Client: Which surface of the target does this nanobody cover?

Consultant: A largely helical face of the ATP-cone domain of NrdR, a transcriptional repressor from Burkholderia mallei, where basic side chains surround hydrophobic ones. Every structure and binding outcome here is computed rather than measured.

Client: The target sequence is: PAVVKKDGSRTEFDRRKIVASMQLALRKRPVAADAIDAAVARIEYQLLASGEREVRSEKLGELVMNELRQLDTIAYVRFASVYRRFEDVSE

The starting nanobody, numbered sequentially rather than by an antibody scheme, is: QLQLVESGGGLVQAGGSMRLSCAASGSIDFVWMGWHRQAPGKQRELVAAIADDVTYYDDSVKGRFTISRDNTKNTVYLQMNSLKVEDTAVYYCARDVDFLADEVDYWGQGTQVTVSS

Structure prediction before any mutation:
Amino acid sequence: PAVVKKDGSRTEFDRRKIVASMQLALRKRPVAADAIDAAVARIEYQLLASGEREVRSEKLGELVMNELRQLDTIAYVRFASVYRRFEDVSE
Amino acid sequence: QLQLVESGGGLVQAGGSMRLSCAASGSIDFVWMGWHRQAPGKQRELVAAIADDVTYYDDSVKGRFTISRDNTKNTVYLQMNSLKVEDTAVYYCARDVDFLADEVDYWGQGTQVTVSS
């Protein structure tokens, strides 16, 4: 599906950006690469199963945070604090 | 406010190499910094991005471009090898506010890269 930005514009869904974001959050954490791949696959499946043609960027962030919470609490906190900080700055 | 200043652009022959630099006025730790480009008549597109040691590349430049950073200088670099005429564009340094959605909160002024045949 397309990703809808806060300003209403659209960009294409790119699973590689999800992988990169999770890799950053899980840097130096004891989580294997295949666990990251499985988490991304679950996110993709949830988006496809919803049947929606679009997904809001906030929803994408939530899906990533949910997977990180299950994988590693420290990575979850890292991602959540950065993500919420950018939301505040972007107004 | 974060300020981003690009340098290193210019004219280069196809097959050649060029290195772009982006000096940031503040810390770039744990934030996504990226290079975007805009060719004449086209939309600005993300080319490469880096946060800490994690990198991302558009398929059109993968294997030819390398993004890197120097935190002691708050500087991001884009090494461009095997340049093609279609790489001709204005290259902008950017900080992504939401990398997943390709949202940018700070742009540099841009530097022109022209690749001649």

After Y57Q/V97R/L100F, does the binder attach better?

Consultant: Yes, it is predicted to attach better, and it becomes the parent, the design that further edits build on. In CDR3, Phe100 keeps leucine's contacts with target Ile18 and Leu60 and adds Ser21, Gly61, Phe79 and Tyr83. Arg97 still meets target Phe86, while Gln57 in CDR2 loses a backbone hydrogen bond to target Arg16. Fuller hydrophobic packing is a plausible cause, but no edit is isolated.

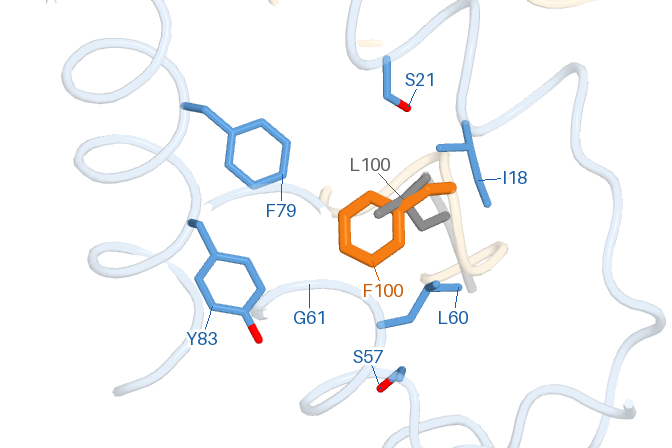
L100F beside target Ile18, Leu60 and Phe79, with the old side chain gray, the new orange and target residues blue. In every panel, a dashed line is a polar contact in that particular model; a bond that most other predictions lack is treated as absent in the text.

Client: Does D102W give the target a stronger partner than the parent?

Consultant: No, a far weaker one in the predictions. Asp102 in CDR3 has a salt bridge to target Lys17 and hydrogen bonds to Lys5 and Thr11. Tryptophan trades these for target Ile18, Ser57 and Leu60, and the binder shifts, suggesting this loop accommodates the ring poorly.

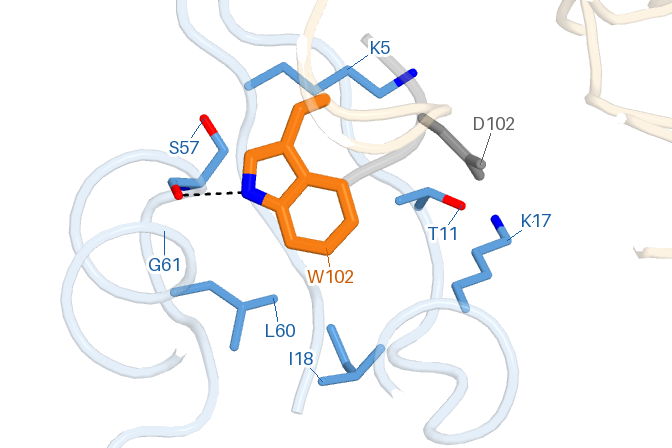
D102W with target Lys5, Thr11, Lys17 and Leu60.

Client: Does A51M/Y56Q/D98Y make the binder less effective?

Consultant: Yes, far less effective, as modelled. In the parent, Ala51 touches target Leu24, Tyr56 hydrogen-bonds to target Asp14 and Arg16, and Asp98 pairs with target Lys6. The variant cannot be placed reliably, so its contacts offer no explanation.

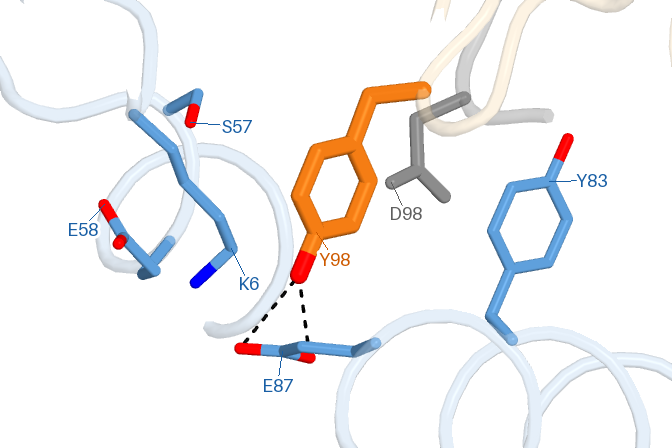
D98Y with target Lys6, Ser57 and Tyr83.

Client: Is the F99Y variant tighter or looser than the parent?

Consultant: Far looser, by prediction. Phe99 in CDR3 lies against target Lys17 and Ala20, and tyrosine keeps only Lys17. CDR2 also loses contacts, so the added hydroxyl may disturb the fit beyond its own loop.

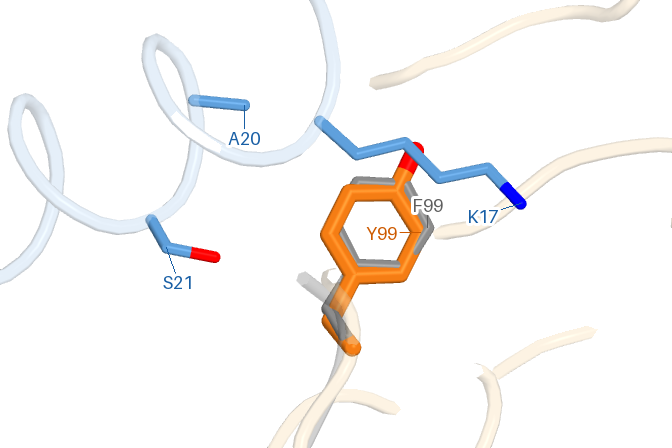
F99Y with target Lys17, Ala20 and Ser21.

Client: Does D96S tend to improve or spoil binding?

Consultant: It slightly improves predicted binding and is carried forward. Neither side chain steadily touches the target, so the effect is probably indirect. In this new parent's model, CDR3 sits differently: Phe99 occupies the patch around target Ile18, Leu60 and Phe79, while binder Phe100 rests on target Lys17.

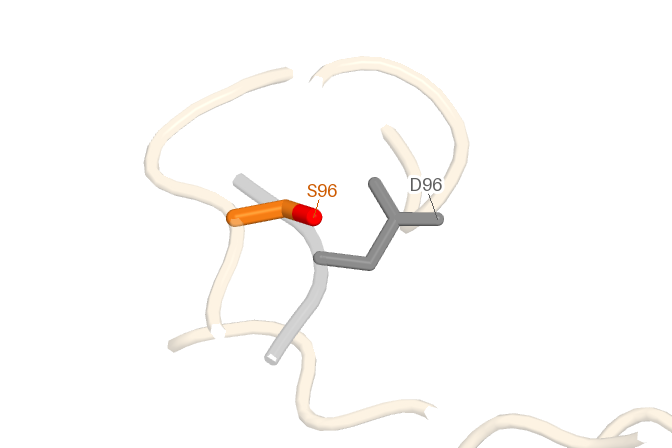
D96S, with no target residue near enough to draw.

Client: Should D29G/D53G count as a downgrade?

Consultant: No, the predictions make it a lateral move, and the parent stays. Position 29 in CDR1 has no lasting contact either way. Gly53 gives up a salt bridge to target Arg27, which suggests that pairing is dispensable.

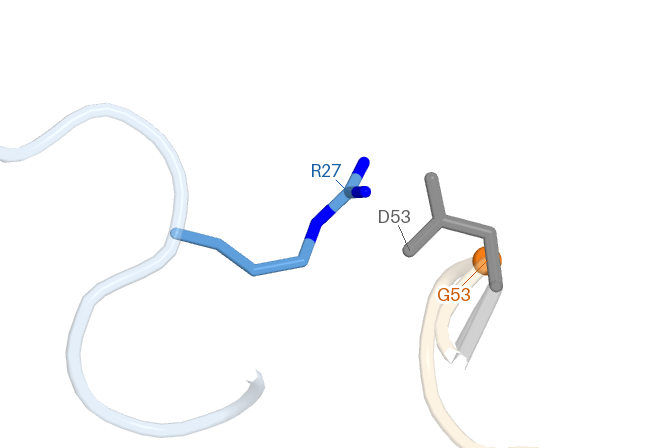
D53G with target Arg27.

Client: After D98W/F100Y, does the binder attach better?

Consultant: No, it is expected to attach less well. Trp98 abandons the salt bridge to target Lys6 and takes over the hydrophobic patch. Tyr100 reaches beyond target Lys17 to Val3, Thr11 and Ile18, and the binder repositions. Extensive new packing apparently fails to repay what is displaced.

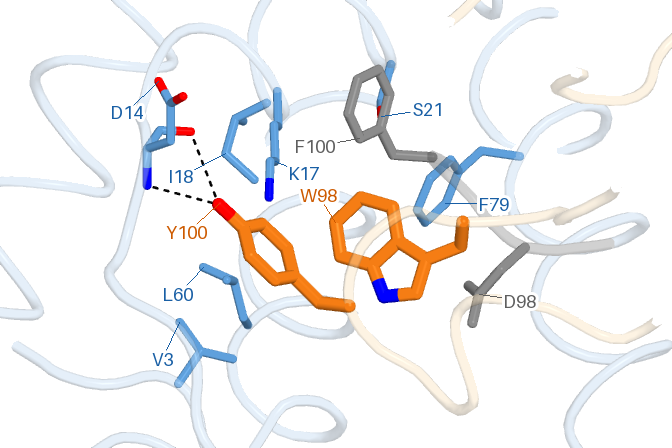
D98W/F100Y with target Val3, Lys17, Ile18 and Phe79, the old binder laid onto the new pose.

Client: Does D53G/D102L make a stronger partner?

Consultant: No, a far weaker one, as computed. Salt bridges to target Arg27 and Lys17 both disappear, and Leu102 merely lies against target Lys5 and Lys17. Since D53G is tolerated alongside D29G, suspicion falls on removing the charge at 102 with little in return.

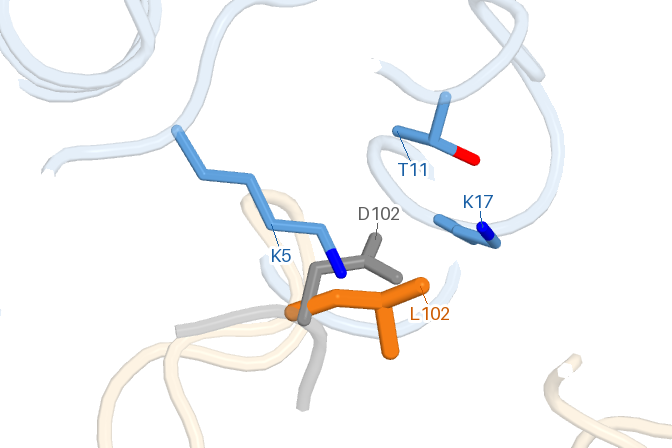
D102L with target Lys5, Thr11 and Lys17.

Client: With Ser96 in the parent, does F99Y make the binder less effective?

Consultant: Yes, predicted binding falls sharply. Tyrosine keeps the backbone hydrogen bond to target Ser21 and the contact with Phe79, but leaves Ile18, Leu60 and Gly61 for Val64 and Tyr83. It also bonds to the target backbone at Ser21 and Met22, perhaps satisfying its hydroxyl at the expense of packing.

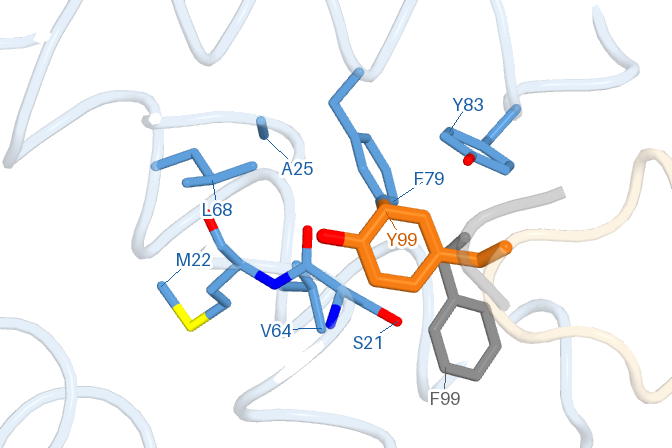
F99Y with target Ser21, Met22, Val64 and Phe79.

Client: Is D98Y/F100D/E103Q tighter or looser than the parent?

Consultant: Far looser in the predictions, with no trustworthy placement. The step removes the acid paired with target Lys6, the ring against Lys17, and the charge beside Lys5 and Lys6. Any of these losses could matter.

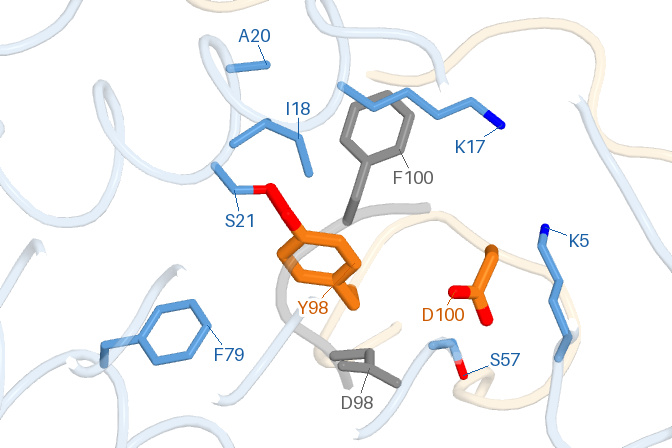
D98Y/F100D with target Lys5, Lys17, Ile18 and Phe79.

Client: Does V54I/E103Q improve or spoil binding?

Consultant: It is predicted to spoil it. Ile54 in CDR2 keeps valine's contacts with target Ala20, Gln23 and Leu24 and adds Arg27. Gln103 stays beside target Lys5 and Lys6 but loses the hydrogen bond to Ser57. An acid probably suits those lysines better, though the two edits are not separated.

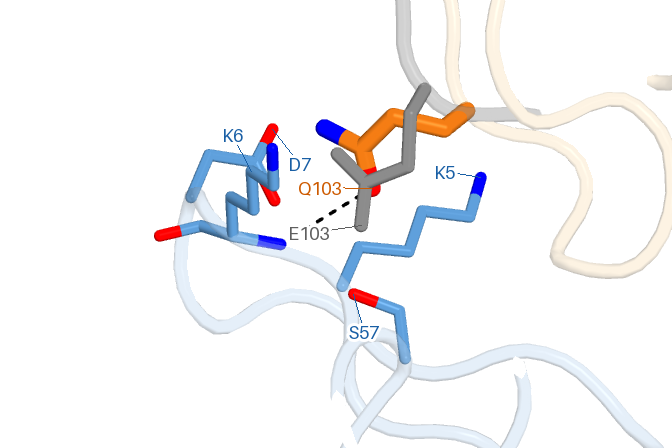
E103Q with target Lys5, Lys6 and Ser57.

Client: Is F99I a downgrade?

Consultant: Yes, a predicted downgrade. Ile99 touches only target Lys17, giving up the hydrophobic patch and the backbone bond to Ser21. A shorter, branched side chain seems a poor substitute for the flat ring.

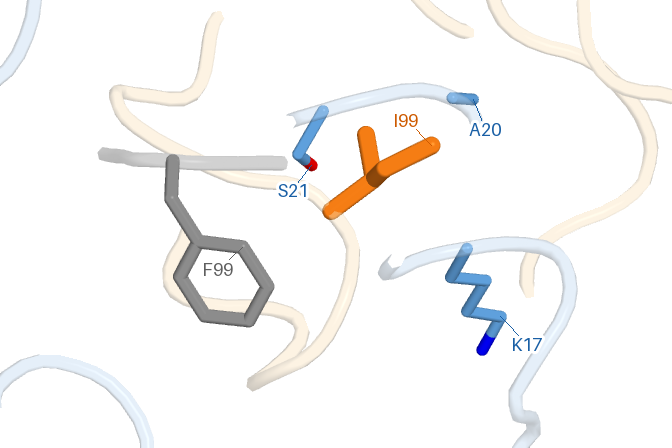
F99I with target Lys17, Ala20 and Ser21, the old binder laid onto the new pose.

Client: After F99Y/A101M, does the binder attach better?

Consultant: Yes, slightly better as modelled, and this becomes the parent. Tyr99 now lies against target Leu24, Ala25, Arg78, Phe79 and Val82, while binder Phe100 returns to the patch around target Leu60. Met101 reaches target Lys17, whereas alanine has no steady contact. F99Y alone fares badly on the same parent, so methionine makes the difference, perhaps by favoring a loop shape that seats both rings.

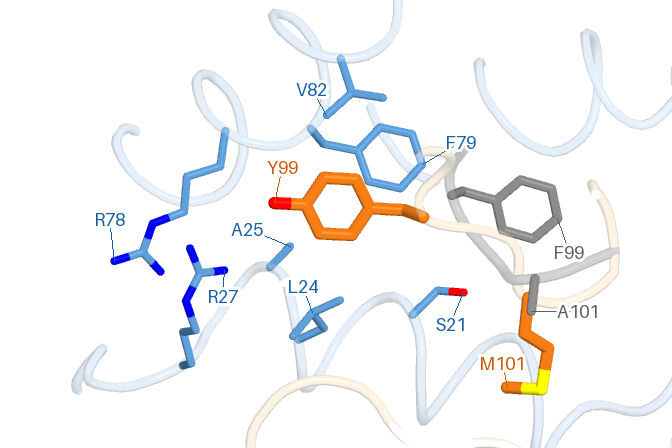
F99Y/A101M with target Leu24, Ala25, Arg78 and Val82.

Client: Does Q57Y/Y99L/F100L give the target a stronger partner?

Consultant: No, a far weaker one is predicted. Tyr57 regains the backbone bond to target Arg16, but Leu99 touches only target Lys17, and Leu100 loses target Leu60, Gly61 and Phe79. The binder shifts, consistent with the two rings serving as anchors.

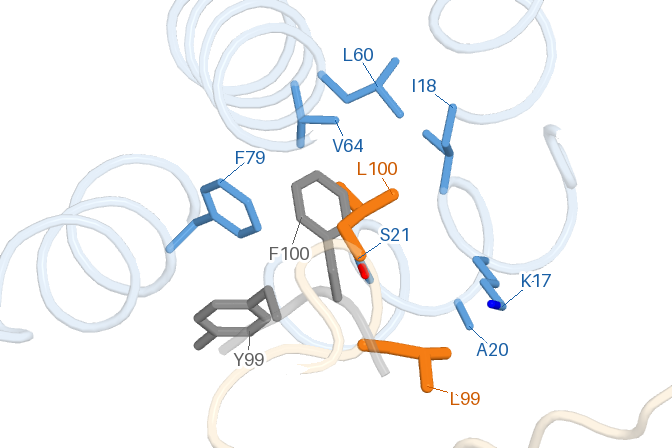
Y99L/F100L with target Lys17, Ile18, Leu60 and Phe79.

Client: On the present parent, does D102W make the binder less effective?

Consultant: No, more effective by prediction, and the edit is kept. Trp102 gives up the salt bridge to target Lys17 but lies against Val3, Lys5, Lys17, Ile18 and Leu60 and hydrogen-bonds to Ser57. Unlike in the earlier D102W step, the binder holds its position, so the remodelled loop presumably has room for the ring.

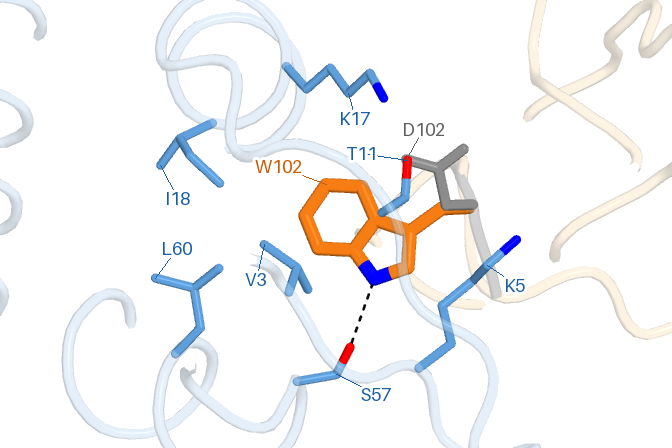
D102W with target Val3, Lys17, Ile18, Ser57 and Leu60.

Client: Is F30G/V31L tighter or looser than that parent?

Consultant: Looser, as computed. In CDR1, Gly30 loses the ring's contact with target Arg27 and only grazes Leu24, while position 31 makes no steady contact either way. Binder Tyr99 also loses a hydrogen bond to target Arg27. Lost packing or glycine's flexibility could be responsible.

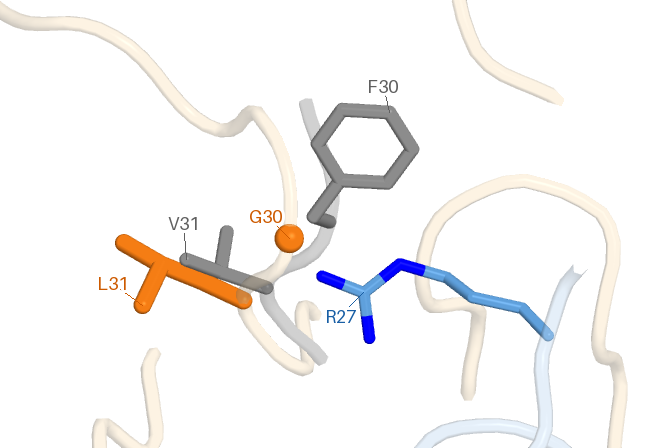
F30G/V31L with target Arg27.

Client: Which design comes out best overall?

Consultant: The one carrying Y57Q/D96S/V97R/F99Y/L100F/A101M/D102W. It is predicted to bind far better than the start, with a confidently modelled interface. Its sequence is: QLQLVESGGGLVQAGGSMRLSCAASGSIDFVWMGWHRQAPGKQRELVAAIADDVTYQDDSVKGRFTISRDNTKNTVYLQMNSLKVEDTAVYYCARSRDYFMWEVDYWGQGTQVTVSS

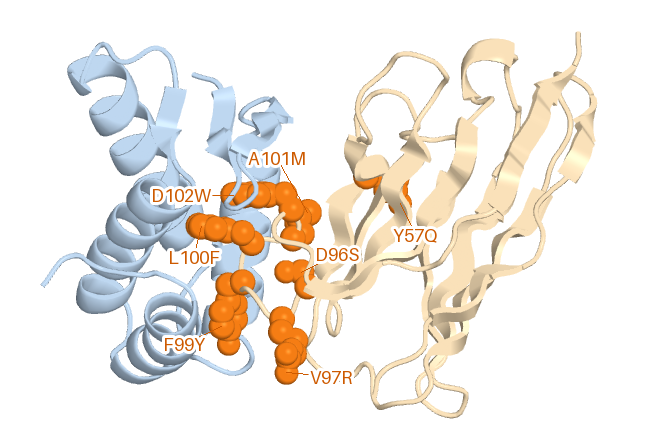
The whole final complex, with the target pale blue, the binder pale orange and side chains that differ from the start as orange spheres.

Client: What does this target want from a binder?

Consultant: The predictions favor an aromatic CDR3 spread across the hydrophobic face: Tyr99 against target Leu24, Ala25 and Val82, Phe100 against target Leu60, Val64 and Phe79, and Trp102 against target Val3 and Ile18. Met101 appears to support this arrangement from beside target Lys17, and an acid at binder position 103 seems to suit target Lys5 and Lys6.

Around that core, the favored design keeps Phe30 on target Arg27, and Trp32, Ala51 and Val54 along the target helix bearing Ala20 and Leu24. Binder Tyr56 hydrogen-bonds to target Asp14, and binder Asp59 pairs with target Arg16. None of these outer positions is tested alone.

The predictions disfavor aliphatic replacements for the rings at 99 and 100, and every combination with an aromatic at 98 or glutamine at 103. They also favor Tyr99 only alongside Met101, and Trp102 only in the remodelled loop, so each large side chain is best judged together with its neighbors.